The surface covered by this antibody Fv ran across a set of strands rich in acidic residues and onto a helix bearing leucine and arginine side chains. It belonged to a DUF2188 domain-containing protein from Methylobacterium.

Target sequence: MEASDLKDHPPFRVITFRDGQEVISEDVETEVAARTRFASAIDLCQSRDAAHSHRVELHSGGETIETWPQSGA

Starting design: VH: QVQLVQSGAEVKKPGSSVKVSCKASGYTTGRSSTNWVRQAPGQGLEYLGIIYLQYGDANYNEKFKGRVTITADKSTSTAYMELSSLRSEDTAVYYCAREELDIDVPNNPFKVWGQGTMVTVSS VL: DVVMTQSPLSLPVTLGQPASISCRSSQSLLSSTGVNYLYWFQQRPGQSPRRLIYQASNRASGVPDRFSGSGSGTDFTLKISRVEAEDVGVYYCMQDGYLRRTFGQGTKLEIK

Predicted structure:
Amino acid sequence: MEASDLKDHPPFRVITFRDGQEVISEDVETEVAARTRFASAIDLCQSRDAAHSHRVELHSGGETIETWPQSGA
Amino acid sequence: QVQLVQSGAEVKKPGSSVKVSCKASGYTTGRSSTNWVRQAPGQGLEYLGIIYLQYGDANYNEKFKGRVTITADKSTSTAYMELSSLRSEDTAVYYCAREELDIDVPNNPFKVWGQGTMVTVSS
Amino acid sequence: DVVMTQSPLSLPVTLGQPASISCRSSQSLLSSTGVNYLYWFQQRPGQSPRRLIYQASNRASGVPDRFSGSGSGTDFTLKISRVEAEDVGVYYCMQDGYLRRTFGQGTKLEIK
């Protein structure tokens, strides 16, 4: 299946990684709620000063559509 | 260690509703997911839905849309599943399964299961 | 919904012999980042289910190394290298790649 067929398509998933290992995965039905959840996951990592070891990804239909930290962040 | 205790067995008449509780005790975070699963006598597992305690939003199995409502009470670390318009085929053991969400602990969905709640629907 | 199909549904096994359970998904469970969202559960008689394998091939904490999972996309296998008496029960696969998680029908493992 081509990745473009899945972009911006439910289910949405917000995934937090620690040193490359998945530590939190949250299913979200709508993109609006998913982007709010993505921001909240980032805030949690930042509140613990964890940007050096943690990454948060926003997925749509199994495809990564956004990542934090961004390059150089 | 988190433990899940579900409310007691229920006997219900067709057309009524049942609400099953699932309370976490022991160490908990303010952030968790709770899944609901049922098992009719002699049958396999059937997924009902999930709720995220911090946000209170739920996702449901489409088969039960309109009949199932999953809610949570953050202050008591309790999730609830309510099934309405009960039929005899809703007779089952209802399980909750929970994961505490923590950025430092590997993802472990369905790690902890409740003991199950038998719901019998009969005339 | 994503349909999960297990085979066999009944699996009699001699103690100490290997066992193998197949699970097939109606849609691919492989994500763009290479993760297969496929899980295996064990339910011993009279008990709540417990998780054995997450993401197709990773053993959960406390699960003996005689259990292993493999496969990708739509075809997955749970293997028990040497069946022990405590392994009696029903085994379920489950997909977590779509909003509505779905289980296979279950495979009843018995000692013959």
């Amino acid at each position: 299946m081509e990745a473009s067929d899945l972009k911006d398509h439910p289910p949405f998933r917000v995934i937090t990684f620690r040193d490359g290992q998945e530590v939190i995965s949250e299913d979200v039905e709508t993109e609006v709620a998913a982007r709010t959840r993505f921001a909240s996951a980032i805030d949690l990592c930042q509140s613990r000063d964890a940007a050096h070891s943690h990454r948060v990804e926003l997925h749509s239909g199994g495809e990564t559509i956004e990542t934090w930290p961004q390059s150089g962040a | 260690q988190v433990q899940l205790v579900q409310s007691g067995a229920e006997v219900k008449k067709p057309g009524s509703s049942v609400k099953v509780s699932c309370k976490a005790s022991g160490y908990t975070t303010g952030r968790s997911s709770t899944n609901w699963v049922r098992q009719a006598p002699g049958q396999g597992l059937e997924y009902l839905g999930i709720i995220y305690l911090q946000y209170g939003d739920a996702n449901y199995n489409e088969k039960f849309k309109g009949r199932v409502t999953i809610t949570a009470d953050k202050s008591t670390s309790t999730a609830y599943m309510e099934l309405s318009s009960l039929r005899s085929e809703d007779t089952a053991v209802y399980y909750c399964a929970r994961e505490e969400l923590d950025i430092d602990v590997p993802n472990n969905p369905f790690k902890v299961w409740g003991q199950g709640t038998m719901v019998t629907v009969s005339s | 919904d994503v349909v999960m199909t297990q085979s066999p549904l009944s699996l009699p096994v001699t103690l100490g012999q290997p066992a193998s359970i197949s699970c097939r998904s109606s849609q691919s469970l492989l994500s763009s980042t290479g993760v297969n969202y496929l899980y295996w559960f064990q339910q011993r008689p009279g008990q709540s289910p417990r998780r054995l394998i997450y993401q197709a091939s990773n053993r959960a904490s406390g699960v003996p190394d005689r259990f292993s999972g493999s496969g990708s996309g739509t075809d997955f296998t749970l293997k028990i290298s040497r069946v022990e008496a405590e392994d009696v029960g029903v085994y379920y696969c489950m997909q977590d790649g779509y909003l509505r998680r779905t289980f296979g029908q279950g495979t009843k493992l018995e000692i013959k």

All structures and changes in binding came from computation, not experiment. Numbering is sequential along each chain, rather than by an antibody scheme. Binder residues are marked heavy-chain or light-chain, and unmarked residues are the target's.

The first mutant carried light-chain L99W, replacing a leucine that rested against the target's P11. It was predicted to be advantageous and became the running best. The tryptophan lay against H9, P10, P11 and D27, and its backbone hydrogen-bonded to that of D8. The broad ring probably covered this loop better than leucine could.

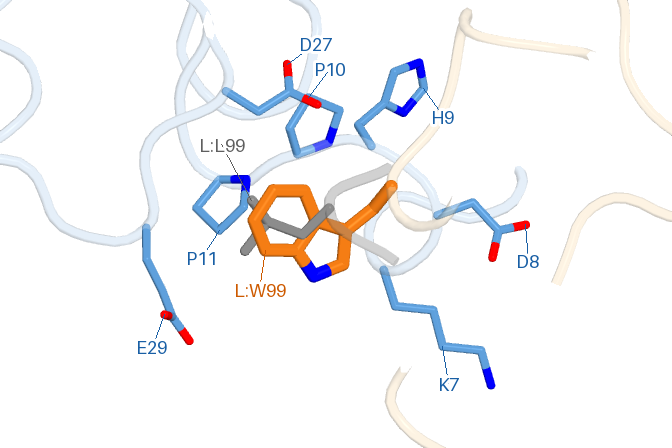
Light-chain L99W is shown near target D8 to P11 and D27, with the old side chain gray, the new one orange and target residues blue. The close-ups each come from a single predicted structure, whose polar contacts are dashed; a bond that most other predictions lack is treated as absent in the text.

Heavy-chain N107D came with light-chain G97E and W99R. The asparagine had hydrogen-bonded to E22, the glycine had grazed P10 and R13, and the tryptophan had covered the loop. The mutant scored far below the running best. No reliable pose emerged, so contacts could not explain the loss.

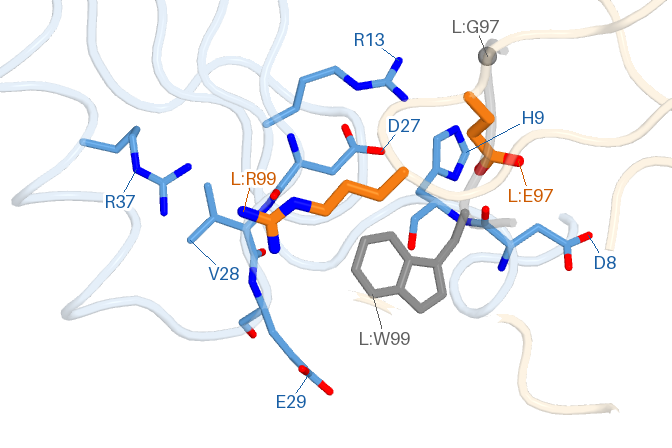
Light-chain W99R and G97E are overlaid on the earlier pose near target H9, R13 and D27.

Heavy-chain D57Y replaced an aspartate that formed a salt bridge with R37. The predicted effect was negative. Tyrosine still lay against R37, suggesting that the charge pairing was worth more than simple contact.

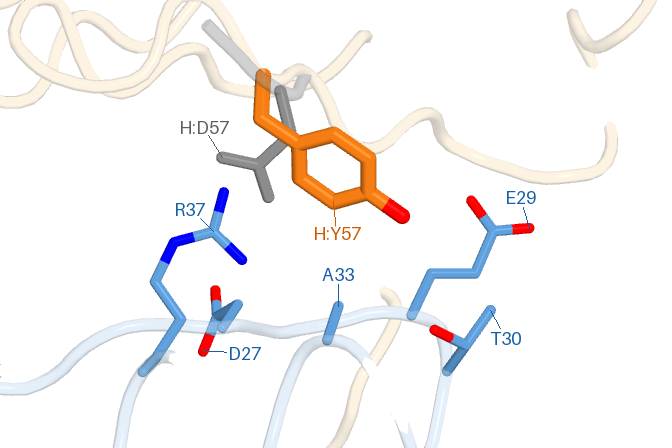
Heavy-chain D57Y is shown beside target A33 and R37.

Heavy-chain P106G and P109E removed two CDR-H3 prolines, the first touching Q21 and the second lacking a steady target contact. The mutant was predicted to bind more tightly, and both replacements were carried forward. The glycine only brushed V23, the glutamate found no steady partner, and nearby bonds to R18 and E22 disappeared. The contacts did not explain the gain, although the loop may have been less constrained.

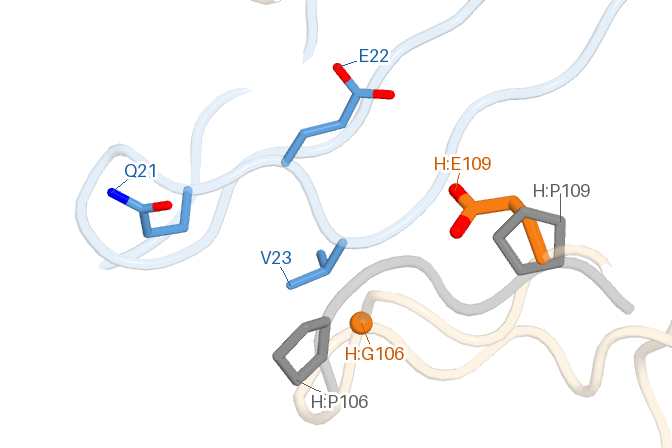
Heavy-chain P106G and P109E are shown with target Q21, E22 and V23.

Heavy-chain Y52I, D102G and G106E changed a tyrosine that touched E26 and bonded to the D27 backbone, plus two residues that grazed V23. This was a far poorer predicted binder. It adopted a different pose, with the isoleucine against S40 and L44 on the helix, and no single replacement could be blamed.

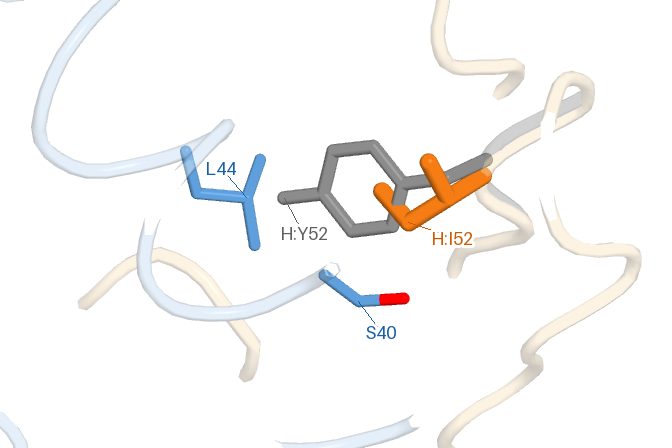
Heavy-chain Y52I is shown near target S40 and L44, with the old binder overlaid on the new pose.

Light-chain G97E was then tried alone, at the glycine that skimmed R13. It was predicted to be very damaging. The binder sat differently, and the glutamate formed a salt bridge with R18. Perhaps the original arrangement could not accommodate the added side chain with these neighbours.

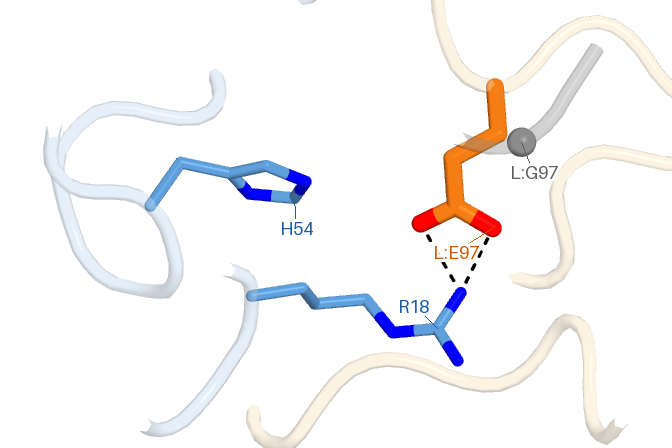
Light-chain G97E is shown near target R18 and H54, with the old binder overlaid on the new pose.

Heavy-chain D102T replaced an aspartate in only glancing contact with V23 and I24. The mutant scored far below the running best and had no dependable pose. Such slight contacts did not account for this, but the aspartate may have supported the shape of CDR-H3.

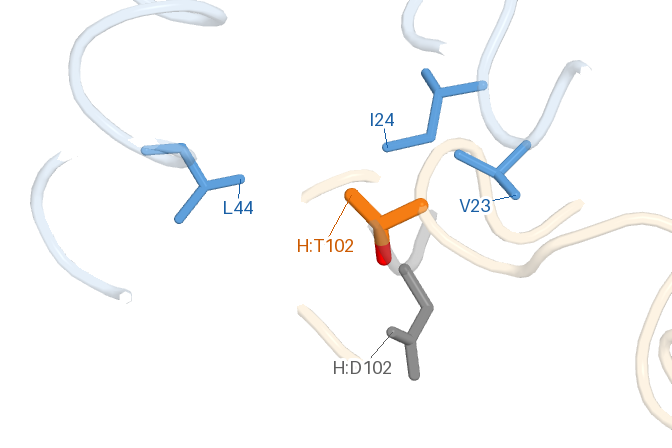
Heavy-chain D102T is overlaid on the earlier pose near target V23, I24 and L44.

Heavy-chain S33Y was combined with light-chain Y37R and G97E. The serine had lacked a steady contact, the tyrosine had hydrogen-bonded to E22, and the glycine had skimmed R13. This was a better predicted binder and became the running best. Heavy-chain Y33 hydrogen-bonded to the target's E26 and R37. Light-chain R37 made a salt bridge with E22 and a hydrogen bond to S25, while light-chain E97 bonded to H9 and paired with R13. That glutamate, damaging alone, may have offset the repulsion between the new arginine and R13, but the credit belonged to the combination.

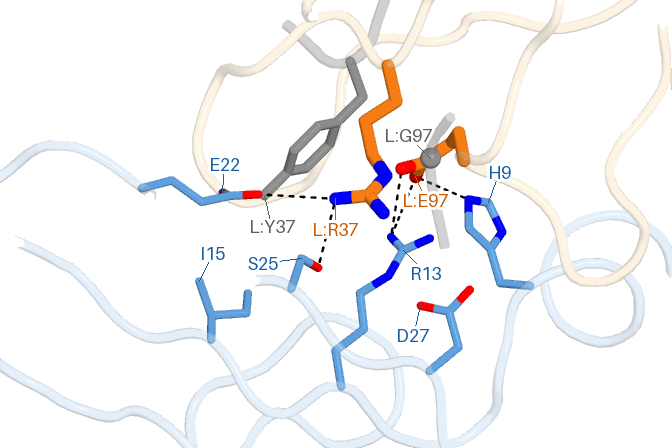
Light-chain Y37R and G97E are shown among target H9, R13, E22 and S25.

Heavy-chain I103A joined light-chain T33R and E97L. The isoleucine had nestled among L44, C45, R48 and H54, the threonine had bonded to E22, and the glutamate had held H9 and R13. The predicted effect was strongly negative. No trustworthy pose was found, so lost nonpolar packing and charge pairing remained only plausible causes.

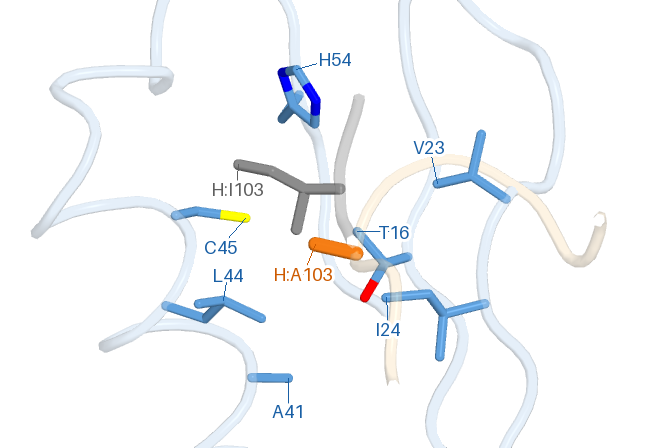
Heavy-chain I103A is overlaid on the earlier pose near target L44, C45 and H54.

Light-chain W99Y exchanged the tryptophan, which by then touched P10, D27, V28 and E29 and bonded to the D8 backbone. The mutant was predicted to bind more weakly. Tyrosine kept only the E29 contact, probably because its smaller ring could not span the patch.

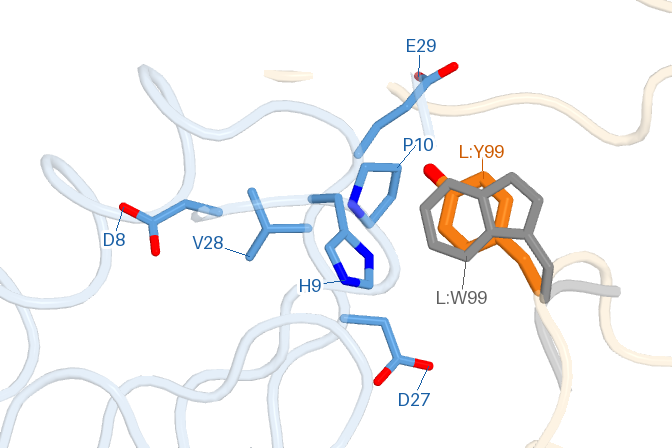
Light-chain W99Y is shown with target P10, D27, V28 and E29.

Light-chain R100Y altered an arginine with no persistent target contact. It was predicted to be tolerated, scoring about level with the running best, and was not kept. The tyrosine also found no steady partner, consistent with a position contributing little to the interface.

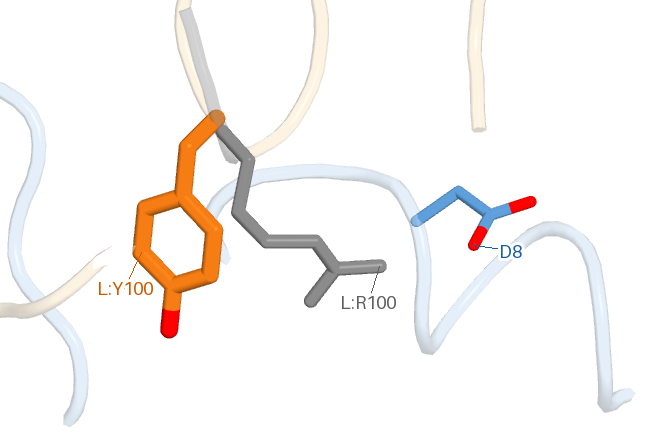
Light-chain R100Y is shown with target D8.

Heavy-chain I103N and light-chain Y98H replaced the isoleucine beside L44 and a tyrosine lying against D8 and H9. The pair was predicted to be very damaging. The pose shifted and the histidine made no lasting contact, though the asparagine kept most of the isoleucine's packing and hydrogen-bonded to R48. Burying a polar amide, losing the tyrosine's contacts, or both could have been responsible.

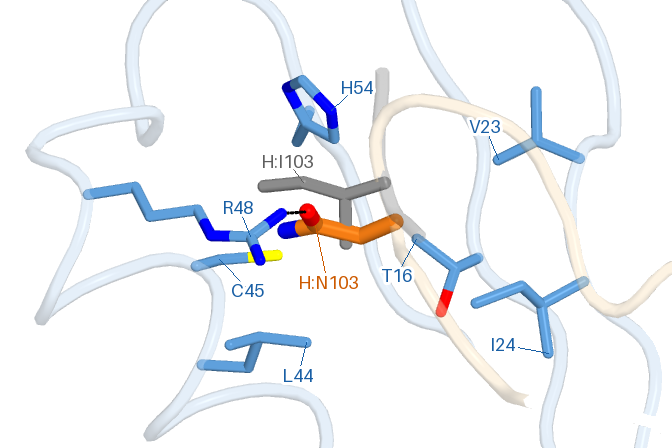
Heavy-chain I103N is shown among target L44, C45, R48 and H54.

Heavy-chain Y33Q and D57Q changed two partners of the target's R37, the tyrosine also bonding to E26. The mutant scored below the running best. The glutamines merely brushed S25 and R37, respectively, so flexible neutral amides seemed poor substitutes for the ring and the charge.

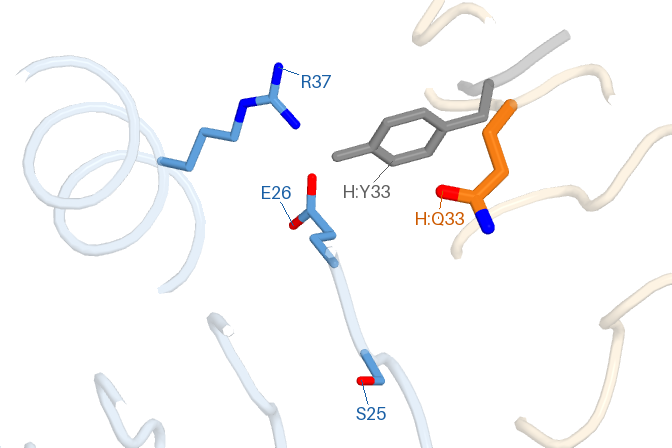
Heavy-chain Y33Q is shown near target S25, E26 and R37.

Heavy-chain Y33H and I103L altered the tyrosine bridging E26 and R37 and the isoleucine between L44 and H54. Predicted binding was weaker. Histidine held E26 but not R37, while leucine retained the isoleucine's contacts. The missing hydrogen bond was a likely cause, though leucine's different shape may also have mattered.

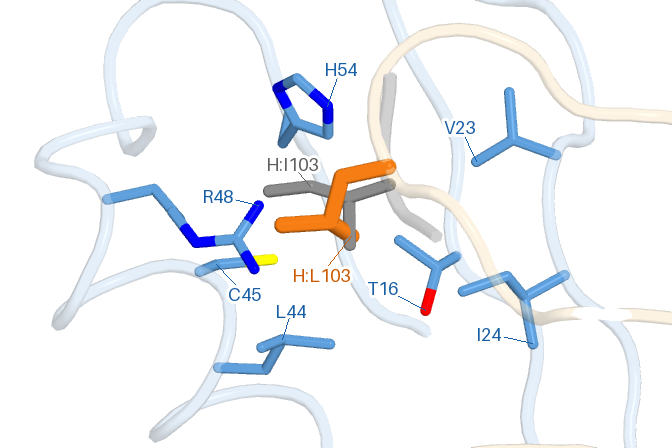
Heavy-chain I103L is shown among target L44, C45, R48 and H54.

Heavy-chain Y33I, I103V and G106M changed those same two residues and the glycine that grazed V23. The result was a much poorer predicted binder. The new isoleucine made no steady contact, and valine no longer reached C45. Methionine settled against Q21 and V23, apparently without making up for those losses.

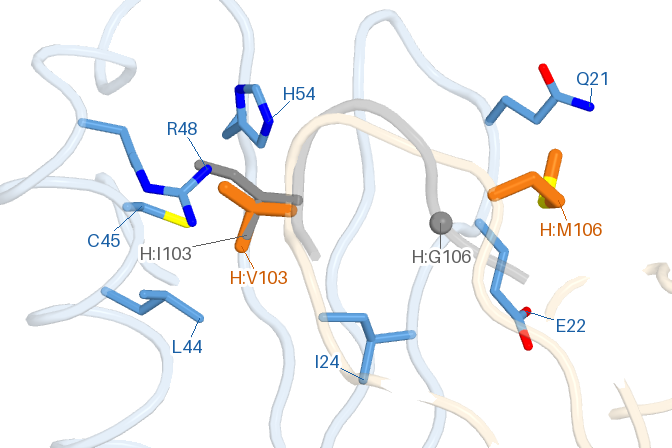
Heavy-chain I103V and G106M are shown with target Q21, L44, C45 and H54.

Heavy-chain R31Y and N107D accompanied light-chain E97H. The arginine had engaged S40, D43 and L44, the asparagine the backbone of E22 and V23, and the glutamate H9 and R13. The predicted effect was negative. Tyrosine hydrogen-bonded to D43 and still touched L44, but aspartate had no steady contact and histidine only grazed R13 and D27. Losing the D43 and R13 salt bridges and the strand hydrogen bonds probably contributed.

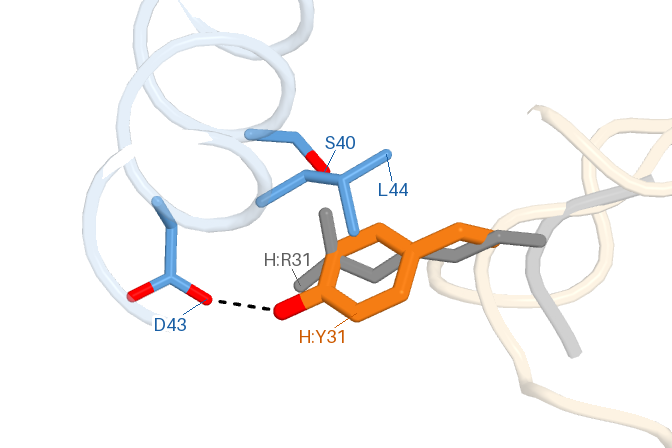
Heavy-chain R31Y is shown beside target S40, D43 and L44.

The best design overall carried heavy-chain S33Y, P106G and P109E with light-chain Y37R, G97E and L99W. It scored far above the start, and its interface was modelled with confidence.

Final design: VH: QVQLVQSGAEVKKPGSSVKVSCKASGYTTGRSYTNWVRQAPGQGLEYLGIIYLQYGDANYNEKFKGRVTITADKSTSTAYMELSSLRSEDTAVYYCAREELDIDVGNNEFKVWGQGTMVTVSS VL: DVVMTQSPLSLPVTLGQPASISCRSSQSLLSSTGVNRLYWFQQRPGQSPRRLIYQASNRASGVPDRFSGSGSGTDFTLKISRVEAEDVGVYYCMQDEYWRRTFGQGTKLEIK

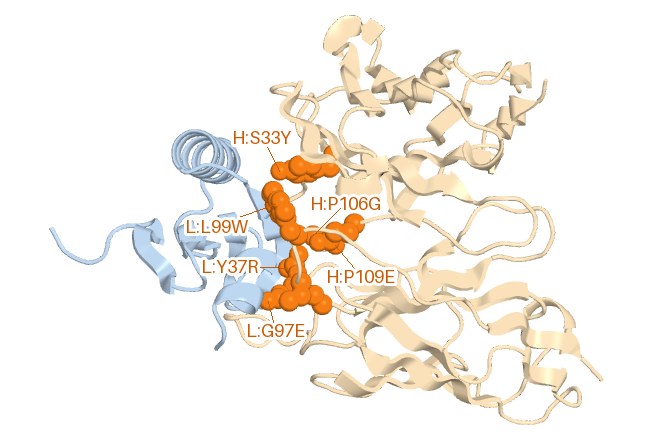
The final complex is shown with the target pale blue, the binder pale orange and side chains differing from the start as orange spheres.

Against this target, the predictions favored a large aromatic, light-chain W99, spanning P10 and D27 to E29, and a nonpolar side chain, heavy-chain I103, against L44, C45 and H54. Every mutant that changed this isoleucine fared worse, although none changed it alone. Around these they favored matched polar partners: heavy-chain D57 for the target's R37 and, on evidence from combinations, heavy-chain Y33 for E26 and R37, heavy-chain R31 for D43, heavy-chain N107 for the strand backbone, and light-chain R37 and E97 for E22 and R13. They also preferred heavy-chain G106 and E109, as a pair, to the prolines. They disfavored smaller side chains at light-chain 99, removing the aspartate at heavy-chain 57 or 102, and introducing light-chain E97 without its accompanying replacements.